The target is the DNA polymerase beta domain protein region from Flexistipes.

Target sequence: MPAAKNELTKEQILQYLREHKKELYEKYGVRKIGLFGSYARGNKSENSDIDLLLELEKPLGFAFVDLCDYLEKILNHNVDVLTPPMLQHNPELWEDVQEDIVNV

Starting minibinder sequence: MDEKFISIVLKLAKKLIKKLGEDEETVDEIKKLAEKALKRSKYRQDAIIEQLEEYIEYRLNKN

Here is the predicted structure of the unmutated complex.
């Protein structure tokens, strides 16, 4: 994937995630994907991590690593992943995510 | 220091072996994940802990 180097856009991220949504569901149980943070706002720096909220059918345990590696591979960028339980324990984070979230 | 994160992950890995019958190969993978995640954001580290804790709880409640 010799894709665009530093110019990964919000629209490209959404497209890549949508193209892989079936596989993400089948392999990892990902039901819903949301983009938030700097890439969702369009305020990205070249080294910003891509922030994703993932709703999972059930907890993955150690397989969560494989999911993160897979996401970083398809996006060719570092990814930070949140899950709904993390938001449940951190209402300030929930507010931040709500302001920016873009559904995939 | 990041030793707190590693300590938490090792504690959870011990539960996986003792309570859920996971093998040491699985625990080794989790340890590799934790070491790799030391270079990542707080979000990545927190997400790993949450996934391990929820997985353990999910498995224990199914039994």
């Amino acid at each position: 994937m010799p894709a665009a180097k530093n110019e990964l856009t919000k629209e490209q991220i959404l497209q890549y995630l949508r193209e892989h949504k079936k596989e993400l569901y089948e392999k990892y149980g990902v039901r819903k994907i949301g983009l938030f943070g700097s890439y969702a706002r369009g305020n990205k720096s070249e080294n910003s991590d891509i922030d994703l909220l993932l709703e999972l059918e059930k907890p993955l345990g150690f397989a969560f690593v494989d999911l993160c590696d897979y996401l970083e591979k398809i996006l060719n960028h570092n990814v930070d992943v949140l899950t709904p339980p993390m938001l449940q324990h951190n209402p300030e984070l929930w507010e931040d995510v709500q302001e920016d979230i873009v559904n995939v | 220091m990041d030793e707190k994160f590693i300590s938490i992950v090792l504690k959870l890995a011990k539960k996986l072996i003792k309570k859920l019958g996971e093998d040491e190969e699985t625990v080794d993978e989790i340890k590799k994940l934790a070491e790799k995640a030391l270079k990542r954001s707080k979000y990545r580290q927190d997400a790993i802990i949450e996934q391990l804790e929820e997985y353990i709880e999910y498995r224990l409640n199914k039994n």

All structures here are computed models, and every binding outcome is a prediction drawn from them rather than a measurement.

## Variant 1: position 15

Replacing Lys15 with Arg in the binder's first helix leaves predicted binding about the same. Neither side chain makes steady contact with the target, and both are positive. Binder Tyr55 picks up a contact with target Leu60, without evident benefit. The starting design remains the incumbent, the best design so far.

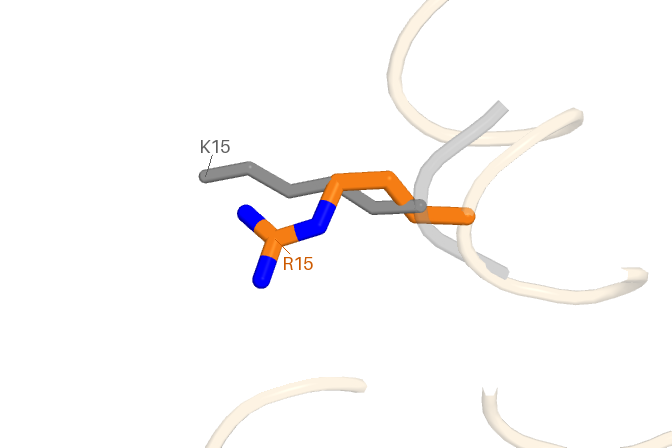
Lys15 to Arg, with the old side chain gray and the new one orange; target residues, blue in the close-ups, are too distant to appear here. Here and below, any dashes link polar atoms that lie close in one sampled model; a bond that most other predictions lack is treated as absent in the text.

## Variant 2: positions 51 and 54

Gln51 to Tyr and Glu54 to Leu, both in the third helix, make the design less likely to bind, by the model. In the incumbent, Gln51 hydrogen-bonds to the backbone of target Leu60 and rests against target Phe64, while Glu54 lies along target Pro59 and Pro85. The variant cannot be placed reliably on the target. Losing the glutamine's hydrogen bond is a plausible cause, but either replacement could be responsible, and neither is kept.

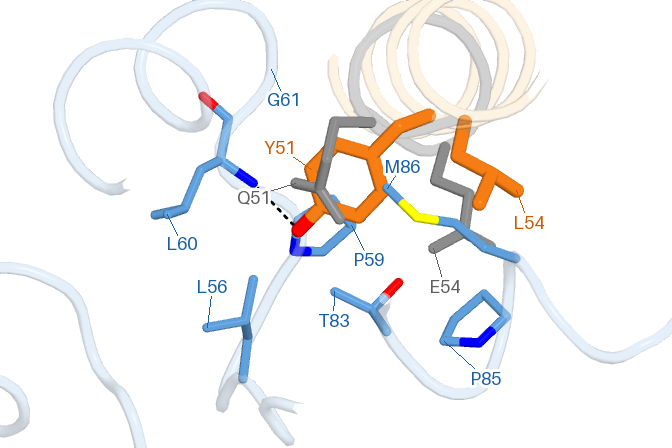
Gln51 to Tyr and Glu54 to Leu, with target residues including Pro59, Leu60 and Pro85.

## Variant 3: positions 30 and 52

With Ile30 to Phe in the second helix and Leu52 to Gln in the third, the score is essentially level. Phe30 meets target Phe62, as the isoleucine does. Gln52 retains the leucine's contacts with target Gly61 and Phe62 and adds a hydrogen bond to the Phe62 backbone. Binder Ile48 and Gln51 also gain contacts with this stretch. The new bond may only repay the cost of moving a polar group out of water. The incumbent stays.

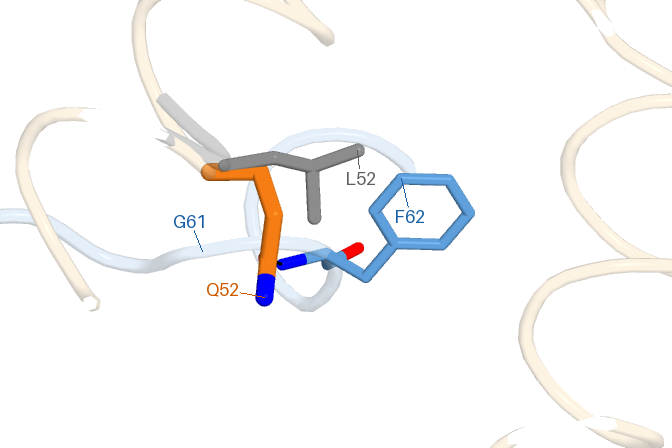
Leu52 to Gln beside target Gly61 and Phe62.

## Variant 4: positions 51 and 54

The pairing of Gln51 to Phe with Glu54 to Tyr is inferior by the score, and the model settles on no dependable binding position. Phenylalanine's side chain cannot reproduce the hydrogen bond to target Leu60, and two rings may crowd the target loop around Pro59. Both explanations are inferences, and the pair is dropped.

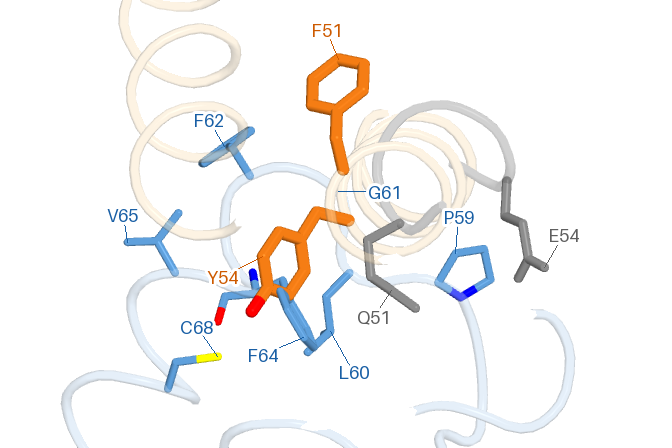
Gln51 to Phe and Glu54 to Tyr, laid onto the earlier design's pose near target Pro59, Leu60 and Phe64.

## Variant 5: positions 30 and 43

Ile30 to Ala in the second helix and Tyr43 to Met in the third are together predicted to stabilize the complex. Ala30 still reaches target Phe62. Met43 keeps the tyrosine's contacts with target Asp80 and Leu82 but gives up Leu93. Elsewhere, binder Val9 now touches target Phe62, and binder Tyr55 touches target Leu60. The smaller alanine may let the Phe62 ring settle among the binder's helices, though the methionine could equally account for the gain. This variant becomes the incumbent.

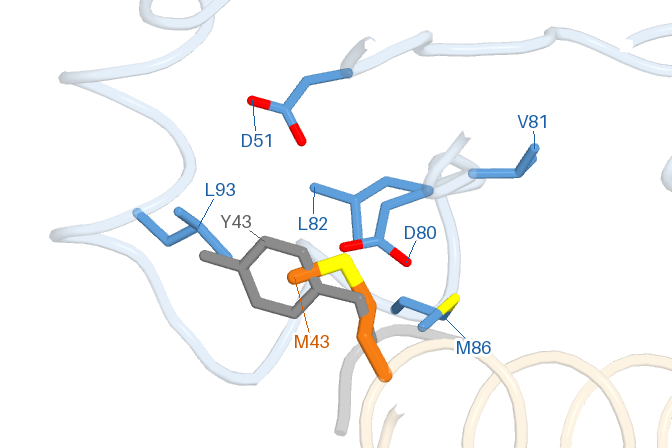
Tyr43 to Met, with target residues including Asp80, Leu82 and Leu93.

## Variant 6: position 16

Changing Leu16 to Met in the first helix makes binding more likely, by the model. Both residues touch target Phe62, so the contacts alone do not explain the gain. Methionine is unbranched and flexible, and its sulfur interacts well with aromatic rings, so it may fit Phe62 more closely. Met16 is carried forward.

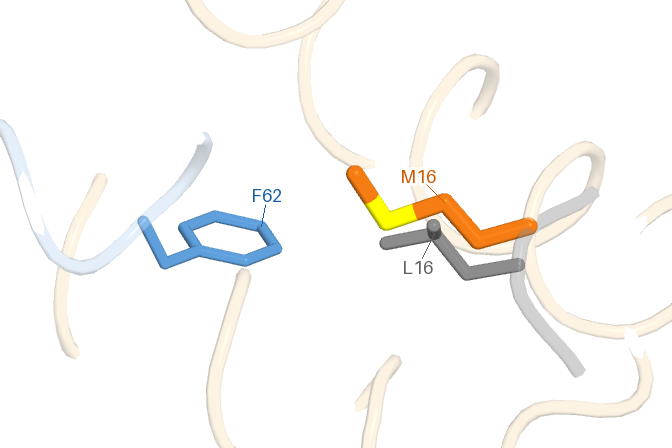
Leu16 to Met next to target Phe62.

## Variant 7: positions 44 and 63

Arg44 to Gly in the third helix, with Asn63 to Gln at the C-terminus, proves superior by the score. Arg44 lies against target Cys68, forms a salt bridge with Glu72 and hydrogen-bonds to the Val79 backbone. Glycine loses all of this and only grazes target Asp80. Position 63 has no steady contact in either form.

Other binder residues step in: Arg40 meets target Cys68, Lys39 pairs with target Glu72, and Lys36 pairs with target Asp66. This rearrangement may offset the loss, although it does not clearly explain a net gain. Both replacements enter the incumbent.

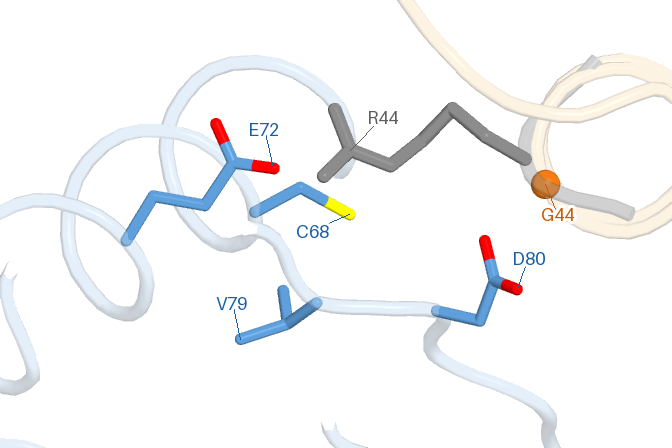
Arg44 to Gly, with target Cys68, Glu72, Val79 and Asp80.

## Variant 8: position 54

Glu54 to Gly, in the third helix, neither stabilizes nor destabilizes the modeled complex appreciably. The glutamate's contacts with target Pro59 and Pro85 shrink to a faint touch on Pro59. Binder Glu50 gains a hydrogen bond to target Thr83, while binder Lys36 loses its salt bridge to target Asp66. Glu54 thus looks dispensable, suggesting that variants 2 and 4 suffer from changing Gln51 or from the particular side chains introduced at 54. The incumbent is unchanged.

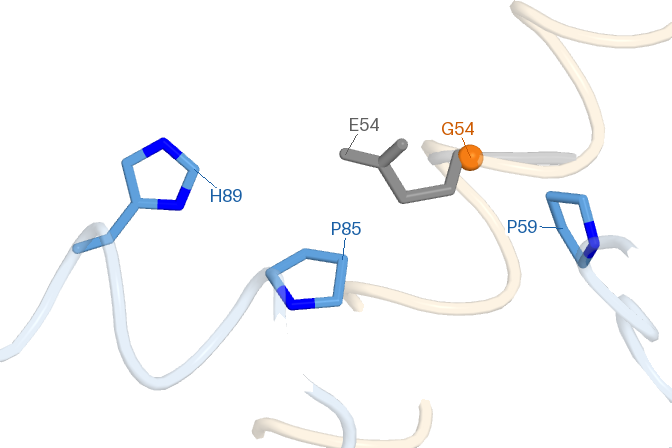
Glu54 to Gly near target Pro59, Pro85 and His89.

## Variant 9: positions 40 and 52

Arg40 to Gln, in the loop before the third helix, and Leu52 to Lys, within that helix, are predicted to destabilize the complex severely. No trustworthy arrangement of the two chains emerges. Neutral glutamine cannot form the arginine's salt bridges to target Asp69 and Glu72, and lysine brings a charge to a position that faces target Gly61 and Phe62. Either could be costly, and both are discarded.

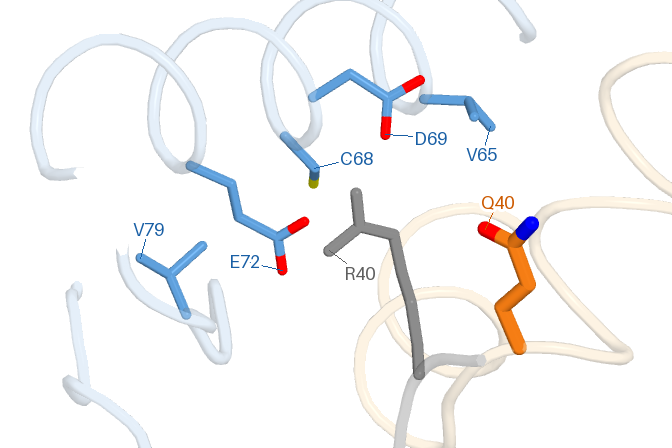
Arg40 to Gln, laid onto the earlier design's pose near target Cys68, Asp69 and Glu72.

## Variant 10: positions 39, 51 and 55

Combining Lys39 to Ala in the second helix with Gln51 to Val and Tyr55 to Phe in the third leaves the design far less likely to bind, by the model. Its placement on the target becomes uncertain. The replacements remove the charge that pairs with target Glu72, the amide that bonds to target Leu60, and the hydroxyl of a ring lying against target Pro59 and Gly61. The first two look more consequential, but their effects cannot be separated. The incumbent holds.

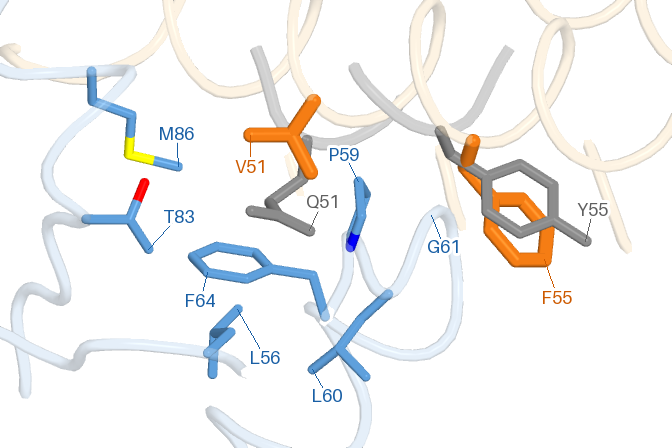
Gln51 to Val and Tyr55 to Phe, with target residues including Pro59, Leu60, Gly61 and Phe64.

## Variant 11: position 46

Asp46 to Ala, in the third helix, makes little difference to the score. Either residue only brushes target Met86, which suggests a peripheral position. The salt bridge from binder Lys36 to target Asp66 disappears, again without evident penalty. Asp46 stays in the incumbent.

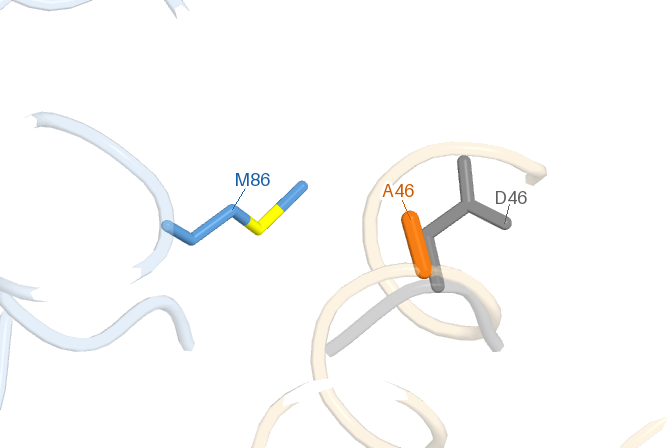
Asp46 to Ala beside target Met86.

## Variant 12: positions 40 and 51

The variant carrying Arg40 to Lys in the loop and Gln51 to Glu in the third helix is inferior by the score. Lys40 keeps the salt bridge to target Glu72 but loses Asp69 and Cys68. Glu51 preserves the contact with target Phe64 and the hydrogen bond to the Leu60 backbone, and also touches Pro59. The decline could reflect the lysine's reduced contacts or the cost of placing a negative charge among nonpolar residues. Neither replacement is adopted.

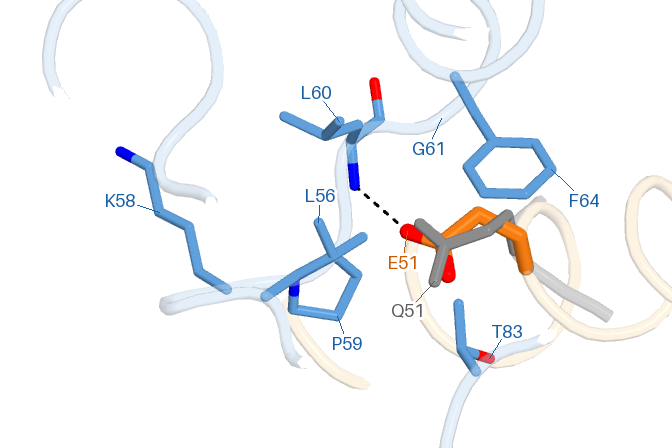
Gln51 to Glu, with target residues including Pro59, Leu60 and Phe64.

## Variant 13: positions 2, 44 and 48

Asp2 to Lys in the first helix, together with Gly44 to Arg and Ile48 to Phe in the third, is predicted to stabilize the complex. Position 2 makes no steady contact before or after. The restored Arg44 lies against target Cys68 and Asp80 and recovers its bonds to Glu72 and the Val79 backbone. Phe48 keeps the isoleucine's contacts with target Phe64 and Val65 and extends to Phe62.

Binder Thr26 and Glu29 now touch target Phe62 as Val9 leaves it, and binder Lys36 meets target Val65. The salt bridges from binder Lys36 to target Asp66 and from binder Lys39 to target Glu72 lapse. A ring at 48 plausibly suits this aromatic patch, but no replacement is isolated, and removing Arg44 also accompanies a gain in variant 7. All three are carried forward.

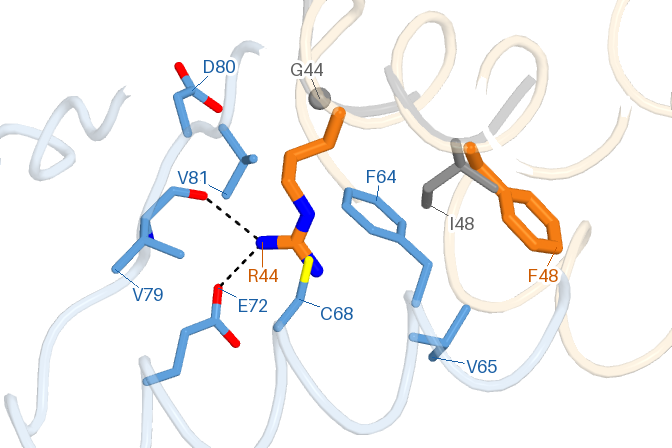
Ile48 to Phe and Gly44 to Arg, with target residues including Phe64, Val65, Cys68, Glu72 and Val79.

## Variant 14: positions 1 and 40

Met1 to Ser at the N-terminus and Arg40 to Lys in the loop yield a design more likely to bind, by the model. Neither residue at position 1 holds a contact with the target. Lys40 makes the same salt bridge to target Glu72 as the arginine, and binder Glu54 gains a contact with target Pro85. These small differences leave the gain largely unexplained.

Lys40 also appears in the inferior variant 12, so the fault there may lie with Glu51, or lysine may suffice only when Arg44 is present. This variant takes over as incumbent.

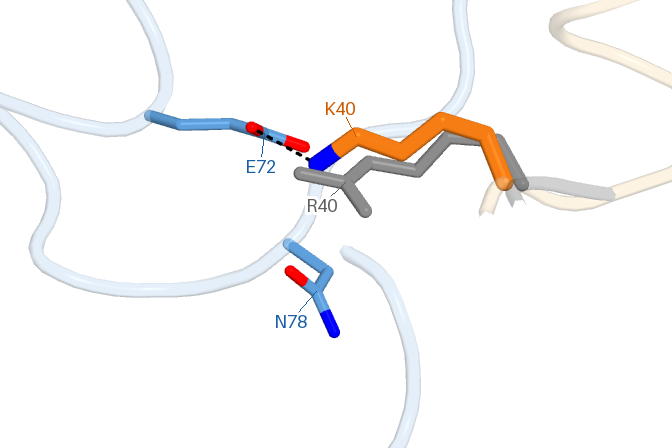
Arg40 to Lys near target Glu72 and Asn78.

## Variant 15: positions 44 and 51

By the score, Arg44 to Lys with Gln51 to Val, both in the third helix, is far inferior. Lys44 keeps the bonds to target Glu72 and the Val79 backbone but no longer rests against Cys68 or Asp80. Val51 retains target Phe64 while losing Pro59 and the hydrogen bond to Leu60. Since an earlier incumbent tolerates even glycine at 44, the valine is the likelier cause, though it is not tested alone. The incumbent stands.

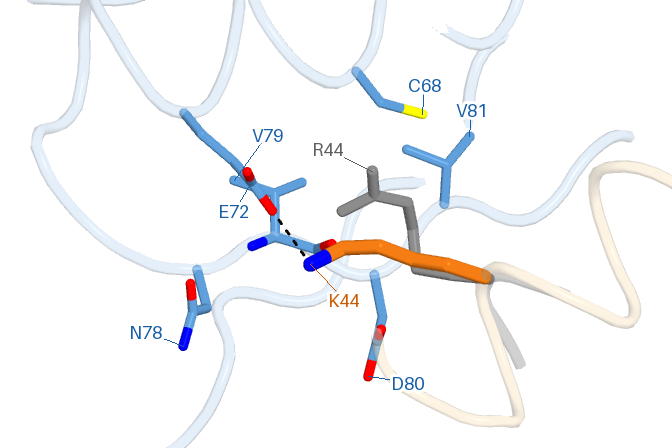
Arg44 to Lys, with target residues including Cys68, Glu72, Val79 and Asp80.

## Variant 16: positions 16 and 51

Met16 to Ala in the first helix and Gln51 to Arg in the third sharply destabilize the predicted complex, and the model loses confidence in where the binder sits. Alanine is probably too short to replace the methionine against target Phe62. Arginine can form hydrogen bonds, but it is longer than glutamine and charged, which may not suit the space by target Leu60 and Phe64. Neither is retained.

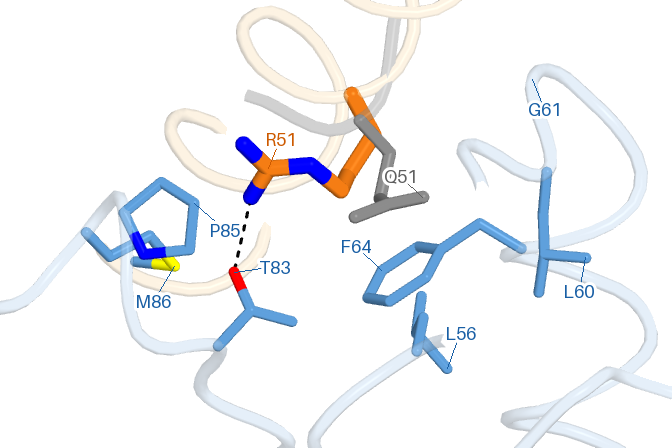
Gln51 to Arg, with target residues including Leu60, Gly61 and Phe64.

## Variant 17: positions 51 and 52

With Gln51 to Lys and Leu52 to Glu, neighbors in the third helix, binding is much less likely, by the model. No reliable docked structure results. The original residues cover the target from Pro59 to Phe62, along with Phe64, a stretch of backbone and nonpolar side chains that offers no obvious counter-charge. Position 52 tolerates neutral glutamine in variant 3, so charge may matter more there than polarity. The incumbent keeps Gln51 and Leu52.

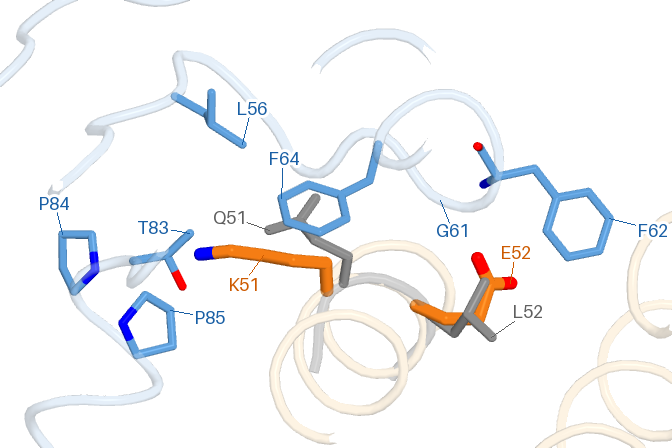
Gln51 to Lys and Leu52 to Glu, laid onto the earlier design's pose near target Gly61, Phe62 and Phe64.

## Variant 18: positions 47 and 48

Ala47 to Lys and Phe48 to Leu, both in the third helix, give a design that is far inferior by the score. Lys47 keeps the alanine's contacts with target Phe64 and Met86, reaches Val81 and Leu82, forms a salt bridge with Asp80 and hydrogen-bonds to the Val81 backbone. Leu48 holds only target Val65, giving up Phe62 and Phe64.

Binder Thr26 and Glu29 also lose target Phe62, though Val9 regains it, and binder Ser41 loses its hydrogen bond to target Asp80. The lysine may crowd a site suited to alanine, or the leucine may leave the aromatic patch poorly covered. The added contacts evidently do not compensate, and the incumbent stays.

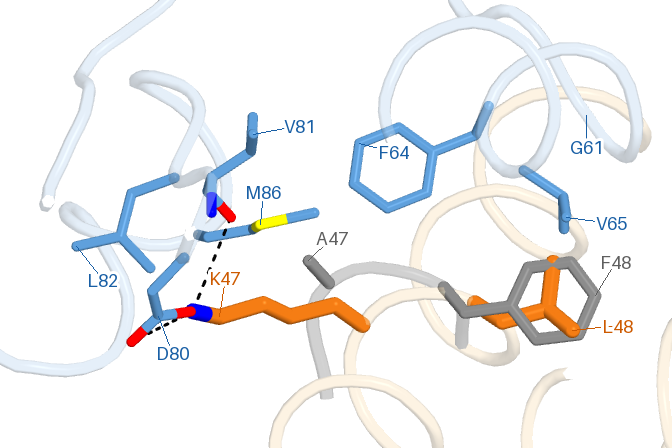
Ala47 to Lys and Phe48 to Leu, with target residues including Phe64, Val65, Asp80, Val81 and Met86.

## The resulting design

Variant 14 is the best overall. It is far superior to the starting design by the score, and its interface is modeled with confidence. It differs from the start by Ser1, Lys2, Met16, Ala30, Lys40, Met43, Phe48 and Gln63.

Final sequence: SKEKFISIVLKLAKKMIKKLGEDEETVDEAKKLAEKALKKSKMRQDAFIEQLEEYIEYRLNKQ

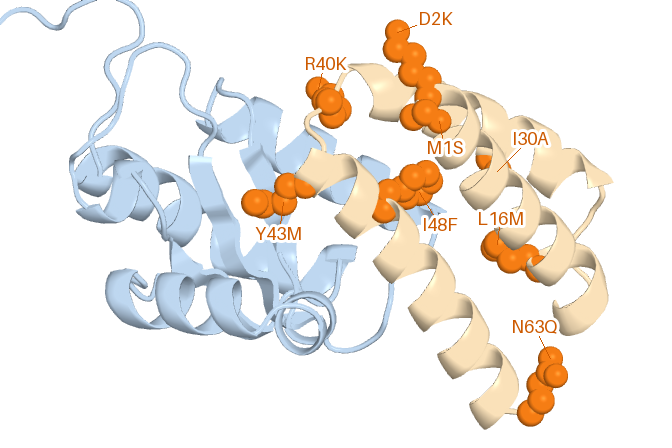
The whole final complex, with the target pale blue, the binder pale orange and the side chains that differ from the start as orange spheres.

## What the predictions favor

The predictions favor a close, mostly nonpolar fit around target Phe62, Phe64 and Val65. Binder Met16, Thr26, Glu29, Ala30, Leu33, Phe48 and Leu52 surround Phe62, while Ala47 and Phe48 meet Phe64. Met16 is the only replacement shown to help by itself. Small residues at 30 and 47 and a ring at 48 are supported only in combination with other changes.

At the target loop around Leu60, the models favor glutamine at binder position 51, a neutral side chain that bonds to the backbone while resting against Phe64. Every variant that replaces it fares worse, although each carries another change as well. Binder Tyr55 and Tyr58 cover the adjoining surface at target Pro59.

On the acidic side, the favored design sets binder Lys36 against target Asp69, and binder Lys40 and Arg44 against target Glu72. Binder Ser41 hydrogen-bonds to target Asp80, with binder Met43 alongside. Positive charge appears to suit this region, though the residue supplying it can vary.

Binder positions 15, 46 and 54 tolerate the single replacements tried, without predicted benefit. The combinations to avoid, by these models, replace Gln51, put a charge at 52, or pair a long side chain at 47 with a smaller one at 48.